Interviewer: The target is an RNA polymerase sigma factor from Bacillales: MELEEEIELIAQAQRGDSDALAKLFHYHYSFLFKYCIKITLNKELTEDLVQDTFLKGIVYIRNYDGTSKFSSWLITIASRLYTDQLRKKKRERFWLKNQREQHRRKLKWDAVKEGLDWSDVMEAFSELEEEIRMPVLLKHYYGFRYEEIAEMLSLREGTVKSRVHNGLKKLRKELAENERAK

The starting binder is a nanobody, numbered sequentially along its chain: EVQLLESGGGEVQPGGSLRLSCAASGFTISKYIMSWYRQAPGKQREWVSIISRSGSTLYAESVKGRFTISRDNAKNTLYLQMSSLRAEDTAVYYCARPNYTGIFSFFRPFGYWGQGTLVTVKP

Structure prediction before any mutation:
């Protein structure tokens, strides 16, 4: 999609054109799905998160001002939604931490079927705790600034920097070990 | 077979409240986006509210703050709590389900509808 065409579709969607909004969301679906599966590591949660992001986008499109890419704006919505879900589950003391080996194999298969490149880097990344995984992904895969990530995740900027530092350290260690095992 | 059965409509004074129910059978309500629509006499059917599979809700601007969509998964029933009712809310109200569970299902015409329940707000 050409940038000029996207700008026009955004303007139409902001005026209430549901067909224009559907075209925008269809165009960005694969990009958003790939982000959501990286952060959730769960196909069903990903499908729900993508759908909820698009539903919120119907309301929030009127607030989109073009200061960031539309794809980055969608990532912002998804990140805020998922962060809220994680905090709710933590408060309810029903936090799910089940990343069994069989579940991970199915996840990888499902992700590759949806077009995600599951590299050694992605494998190492999937081993990070959720609280570390999101800041690292947002900073180094999607190029957000630390202050933007802090606002998105409702964290202090220092906490974001620390989590990114610790996550990169863990990734480097895992990748070095994988090279030695070859 | 998929069936949707609305109830709870009736006549009400301006500012009044009603709760609509939609009993679903033949499918599990929580696996689908569910919607309320309405059709005023001589008007096209219009969207009112959506509840997603995860429970996220969205409302048409004309009803935001006055209507609340909800569901009871144990009873397999969708609800629309209406308050601060106005004459322009007079319509037949329908619950609806999309044809499939896909992420974009809410952008396509819904294939399953109830018979509707009439809400009349007196002038």
């Amino acid at each position: 999609m050409e940038l000029e065409e996207e700008i026009e579709l955004i303007a139409q969607a902001q005026r209430g054109d549901s067909d224009a909004l559907a075209k925008l969301f269809h165009y960005h679906y694969s990009f958003l799905f790939k982000y959501c599966i990286k952060i959730t590591l769960n196909k069903e949660l990903t499908e729900d998160l993508v759908q909820d992001t698009f539903l919120k986008g119907i309301v929030y499109i009127r607030n989109y001002d073009g200061t960031s890419k539309f794809s980055s704006w969608l990532i912002t919505i998804a990140s805020r939604l998922y962060t809220d879900q994680l905090r709710k589950k933590k408060r309810e003391r029903f936090w799910l931490k089940n990343q069994r080996e069989q579940h991970r194999r199915k996840l990888k298969w499902d992700a590759v079927k949806e077009g995600l490149d599951w590299s050694d880097v992605m494998e190492a990344f999937s081993e990070l705790e959720e609280e570390i995984r999101m800041p690292v992904l947002l900073k180094h895969y999607y190029g957000f600034r630390y202050e933007e990530i802090a606002e998105m995740l409702s964290l202090r900027e220092g906490t974001v920097k620390s989590r990114v530092h610790n996550g990169l350290k863990k990734l480097r260690k895992e990748l070095a070990e994988n090279e030695r095992a070859k | 077979e998929v069936q949707l059965l609305e109830s709870g409509g009736g006549e009400v004074q301006p500012g009044g409240s009603l709760r609509l129910s939609c009993a679903a059978s033949g499918f599990t309500i929580s696996k689908y986006i569910m919607s309320w629509y309405r059709q005023a006499p001589g008007k096209q059917r219009e969207w009112v509210s959506i509840i997603s599979r995860s429970g996220s809700t969205l409302y048409a601007e004309s009803v935001k703050g006055r209507f609340t969509i909800s569901r009871d998964n144990a009873k397999n029933t969708l609800y629309l709590q209406m308050s601060s009712l106005r004459a322009e809310d007079t319509a037949v109200y329908y619950c609806a389900r999309p044809n499939y569970t896909g992420i974009f299902s809410f952008f396509r015409p819904f294939g399953y509808w109830g018979q509707g329940t009439l809400v009349t707000v007196k002038p």

Designer: All structures and outcomes here are computed predictions, not measurements.

Interviewer: The binder's R53, in CDR2, forms a salt bridge with target D48. Would R53G make it bind any differently?

Designer: Yes, far more weakly in the prediction. No reliable pose emerges, but glycine cannot form the salt bridge, which probably explains the drop. The start remains the running best.

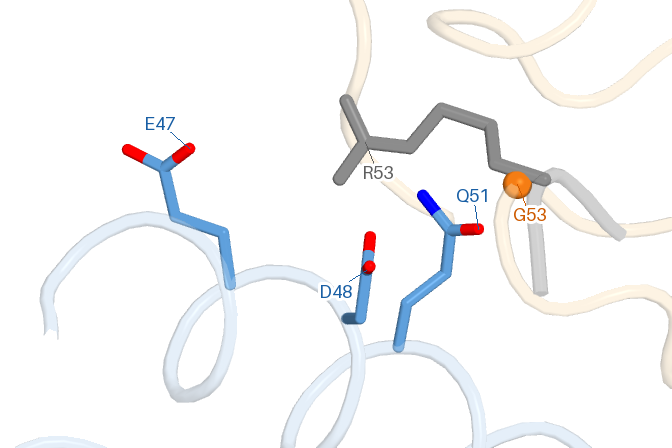
R53G near target E47, D48 and Q51, with the old side chain gray, the new residue orange and target residues blue. In every panel, a dashed line is a polar contact in that particular model; the text counts only contacts that most of the models share.

Interviewer: In CDR3, F106 rests against target Q51, L55 and I58. What's the binding outcome of F106N?

Designer: A large predicted reduction. The binder's placement becomes uncertain; a small polar amide is presumably a poor cover for that mostly hydrophobic patch.

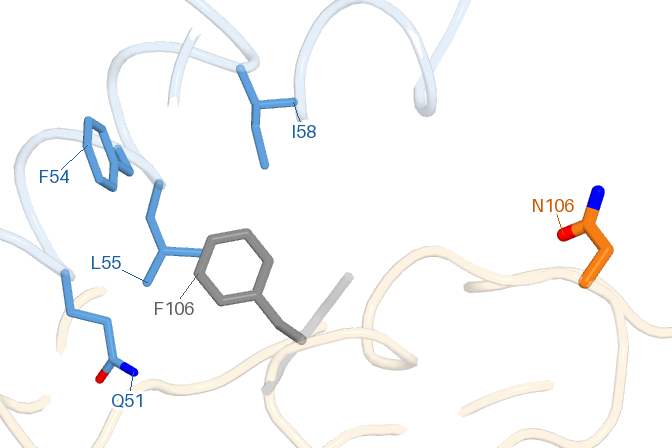
F106N overlaid on the earlier pose, with target Q51, F54, L55 and I58.

Interviewer: Does R53Y, replacing the partner of target D48, make the association less stable?

Designer: Yes, much less stable as modelled, with no dependable pose. Tyrosine offers bulk and a hydroxyl, but apparently neither replaces arginine's charge.

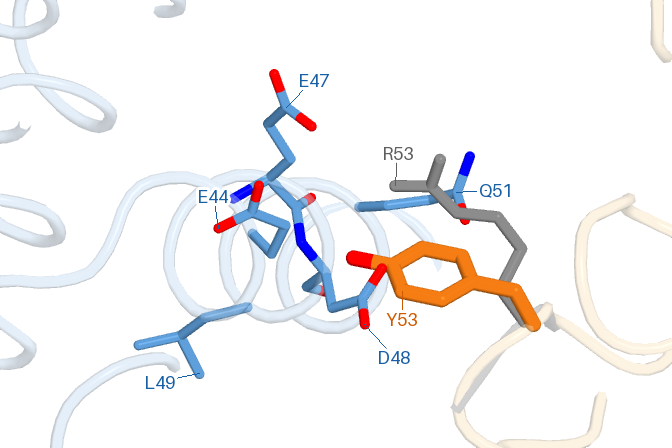
R53Y overlaid on the earlier pose, near target E47, D48 and Q51.

Interviewer: CDR3's F107 touches target L21, A22 and F25. Is it correct to say F107Y outperforms the running best?

Designer: No, it is predicted to underperform badly. Its contacts cannot be assigned, though burying a hydroxyl among those nonpolar residues could be costly.

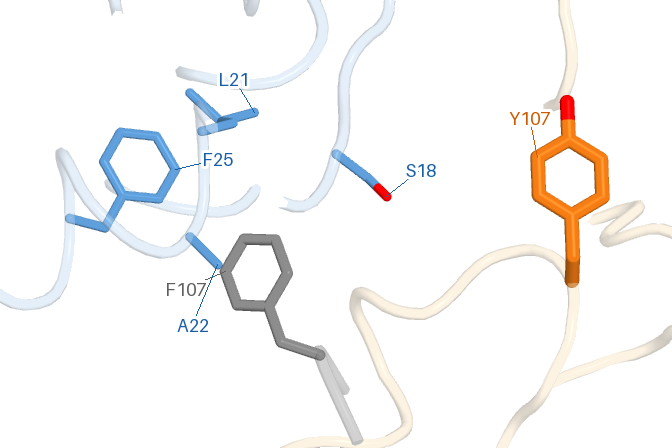
F107Y overlaid on the earlier pose, with target S18, L21, A22 and F25.

Interviewer: I33, in CDR1, lies against target Q51. Does I33H make a better or a worse binder?

Designer: A far worse one, by prediction, with no trustworthy pose. Histidine's polar ring may fit poorly where an aliphatic side chain sits.

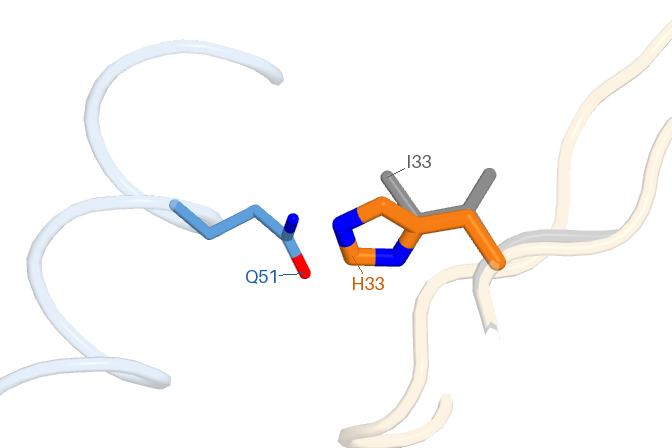
I33H overlaid on the earlier pose, beside target Q51.

Interviewer: R53T puts threonine in place of the arginine paired with target D48. Better, worse or a tie?

Designer: Worse, by a wide computed margin, and the pose is unresolved. Glycine, tyrosine and threonine differ in size but all lack positive charge, suggesting that the salt bridge matters.

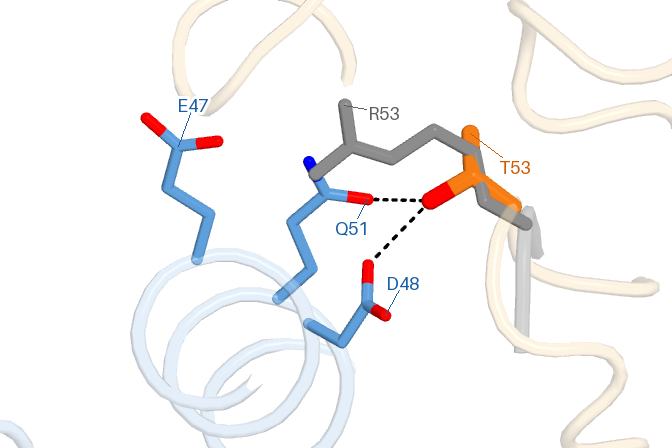
R53T with target E47, D48 and Q51.

Interviewer: Y100, in CDR3, makes no consistent contact with the target. Would Y100G change binding?

Designer: Yes, it is predicted to bind more strongly, and this design becomes the running best. Glycine makes no consistent contact either, so the contacts don't explain the gain. It might let the loop settle more comfortably.

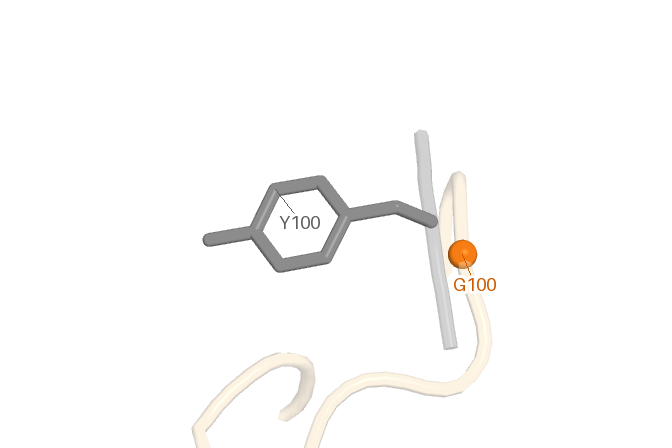
Y100G, with no target residue close enough to draw.

Interviewer: On that background, CDR2's L58 touches target L55 and V59. What comes of L58W?

Designer: No meaningful shift in predicted binding, so leucine stays. Tryptophan spreads across target D52, L55, K56 and V59, while binder I50 loses its contact with target L55. The gains and the loss may cancel.

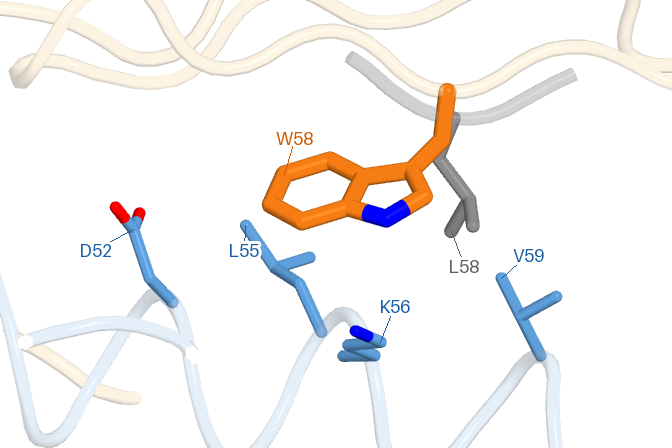
L58W with target D52, L55, K56 and V59.

Interviewer: Does F107L, replacing the ring against target L21, A22 and F25, destabilize the association?

Designer: No, the modelled association becomes more stable, and F107L joins Y100G in the running best. Leucine touches target A22 and F25, and binder I103 loses contact with target V50, so added contact isn't the explanation. Taken with the tyrosine result, this suggests a preference for a compact, nonpolar side chain.

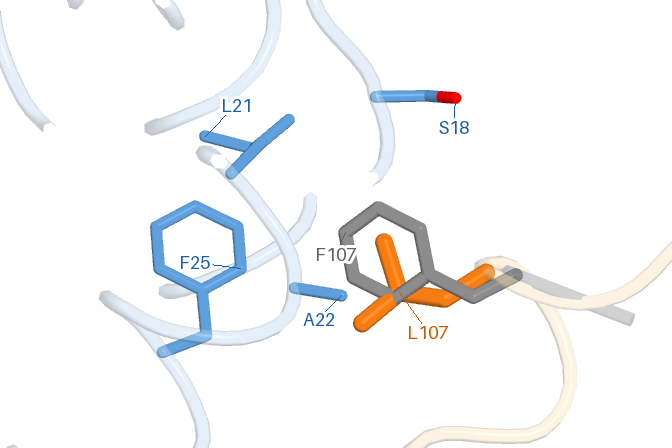
F107L with target S18, L21, A22 and F25.

Interviewer: S54, in CDR2, hydrogen-bonds to target D52. Is it fair to say S54K outperforms the running best?

Designer: No, its predicted binding falls far short, so serine stays. Lysine lies against target D48, gives up the hydrogen bond and brings its charge close to target K89. Repulsion, with no new salt bridge to compensate, is a plausible cause.

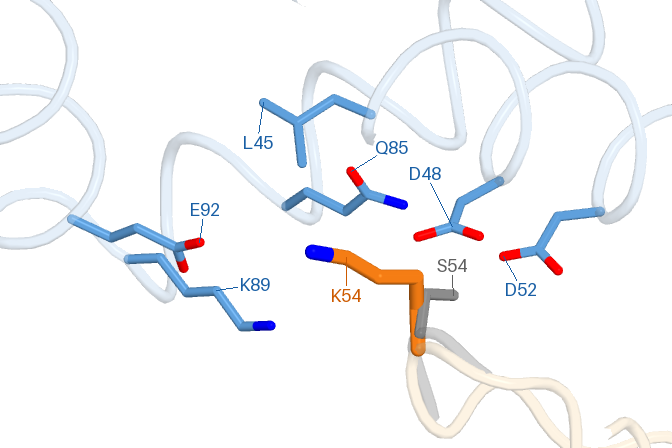
S54K near target D48, D52, Q85 and K89.

Interviewer: CDR3's R108 has no lasting contact with the target. Could you assess whether R108K makes a better or a worse binder?

Designer: Neither; predicted binding stays comparable, and the mutation isn't kept. Lysine also makes no lasting contact, although binder I103 regains target V50. Preserving the charge at a noncontacting position probably disturbs little.

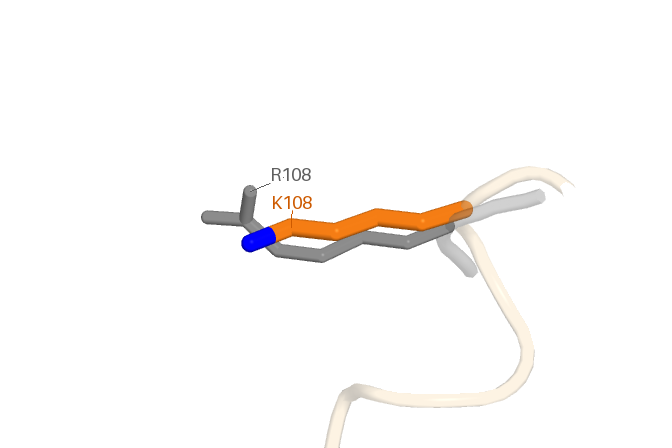
R108K, with no target residue near enough to show.

Interviewer: The binder's S52, in CDR2, hydrogen-bonds to the target's D52. How would you tag S52I: better, worse or tie?

Designer: Worse, and the predicted loss is large. Isoleucine presses against target Q51, D52 and L55 but cannot supply that hydrogen bond. Binder I33, L58 and L107 also lose contact with target L55, K56 and F25, respectively, so its bulk may shift the wider interface. Serine stays.

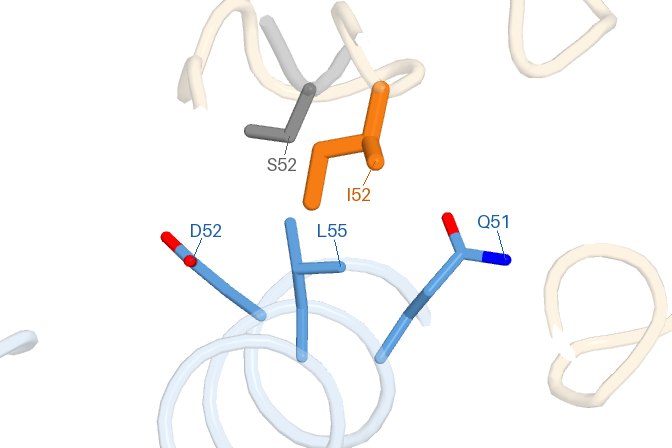
S52I with target Q51, D52 and L55.

Interviewer: S56, in the same loop, also hydrogen-bonds to target D52. Would S56L bind any differently from the running best?

Designer: Yes, more strongly according to the prediction, so it is carried forward with Y100G and F107L. Leucine trades the hydrogen bond for packing against target D52. Binder framework residue K64 gains a hydrogen bond to target Y60, while binder I50 loses target L55. Perhaps the binder's S52 and S54 already satisfy the aspartate, leaving this position free to pack.

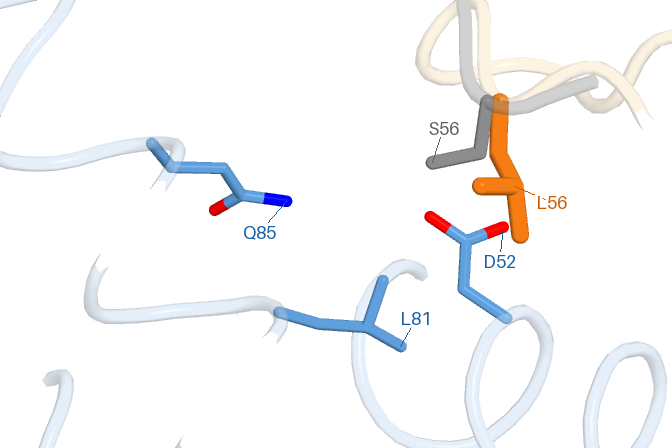
S56L with target D52, L81 and Q85.

Interviewer: The binder's F106 now contacts target F25, Q51, F54, L55 and I58. What's the outcome of F106I?

Designer: No meaningful shift in computed binding, so phenylalanine stays. Isoleucine keeps target F54, L55 and I58, and binder L56 gains target L81. Binder I103 loses its backbone hydrogen bond to target Q51, and binder F104 loses target F25. Set beside asparagine, this suggests that hydrophobic character matters more here than the ring, though the backgrounds differ.

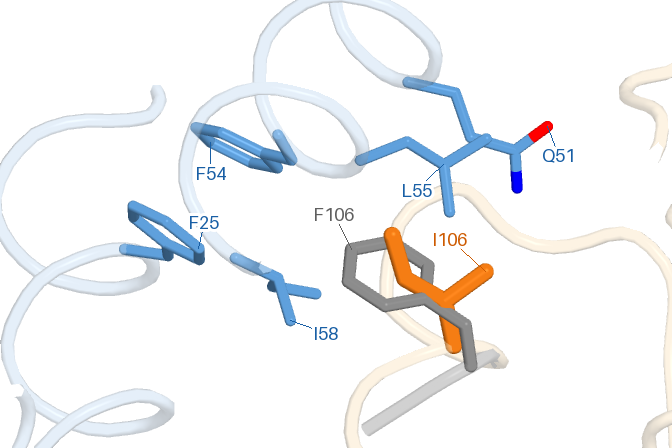
F106I with target F25, Q51, F54, L55 and I58.

Interviewer: Binder S54 now touches target D48 while hydrogen-bonding to target D52. Does S54R make the association less stable?

Designer: No, predicted stability is about the same, and serine is retained. Arginine lies against target D48 and forms a salt bridge with it, which may repay the lost hydrogen bond. Lysine makes no such bridge, but that design also lacks S56L, so the side chain may not be the whole difference.

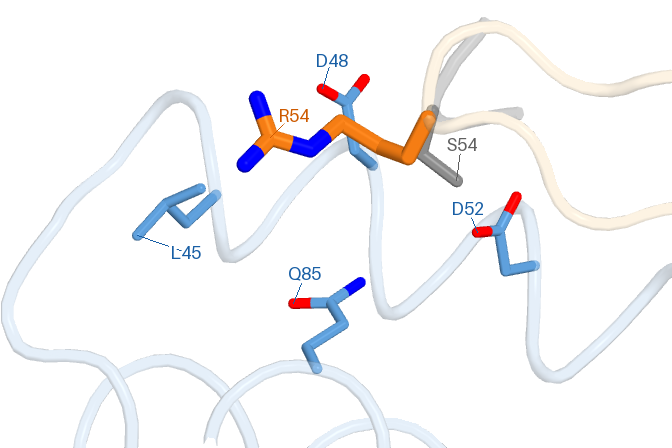
S54R with target L45, D48, D52 and Q85.

Interviewer: Binder I33 now sits against target Q51 and L55. Does I33L give a better or a worse binder?

Designer: Neither; it is predicted to be comparable, and isoleucine stays. Leucine keeps the contact with target Q51 but loses L55. Given the histidine result on the starting design, the position seems to suit aliphatic side chains, with some freedom in branching.

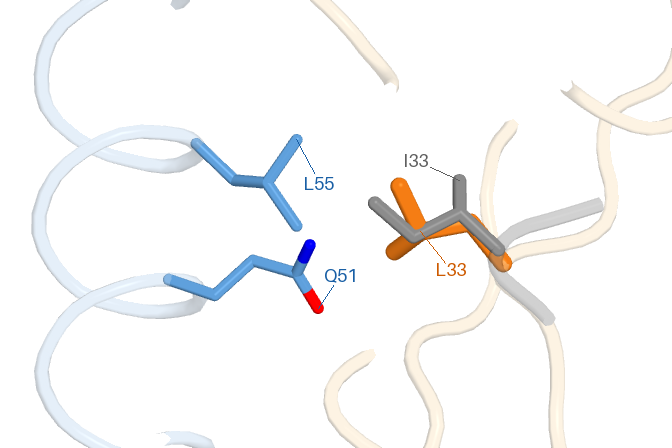
I33L with target Q51 and L55.

Interviewer: Which design is best overall?

Designer: The one combining Y100G, F107L and S56L, which is predicted to bind far better than the start and has a confidently modelled interface: EVQLLESGGGEVQPGGSLRLSCAASGFTISKYIMSWYRQAPGKQREWVSIISRSGLTLYAESVKGRFTISRDNAKNTLYLQMSSLRAEDTAVYYCARPNGTGIFSFLRPFGYWGQGTLVTVKP

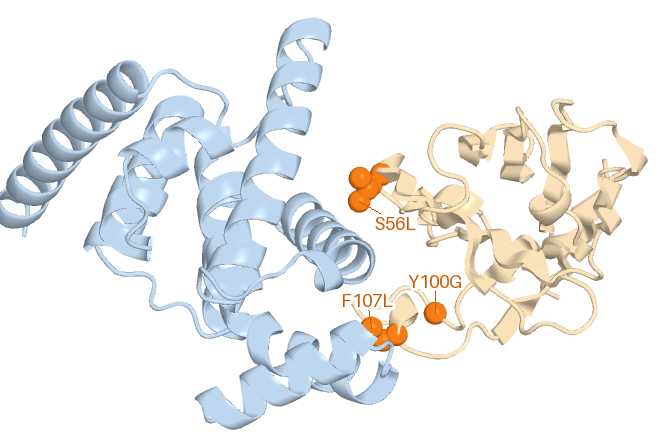
The whole final complex, with the target pale blue, the binder pale orange and the changes S56L, Y100G and F107L as orange spheres.

Interviewer: What does this target want from a binder?

Designer: The predictions favor hydrophobic CDR3 side chains laid across its helices. Binder I103 meets target Y29, E47 and Q51, and binder F104 meets target F25, H26, Y29 and F54, though neither binder position is varied here. Position 106 suits phenylalanine or isoleucine over target F54, L55 and I58. Position 107 does best with leucine, beside target L21, A22 and F25.

In CDR2, they favor polar partners for the target's aspartates: arginine at 53 for D48, and serines at 52 and 54 for D52, with arginine tolerated at 54 alongside L56. Around that core, the binder does well with leucine at 56, leucine or tryptophan at 58, isoleucine or leucine at 33, and glycine at 100.

The predictions argue against removing the binder's charge at 53, putting a bulky nonpolar residue at 52, or placing lysine at 54 close to target K89. They also disfavor more polar side chains at binder positions 33, 106 and 107.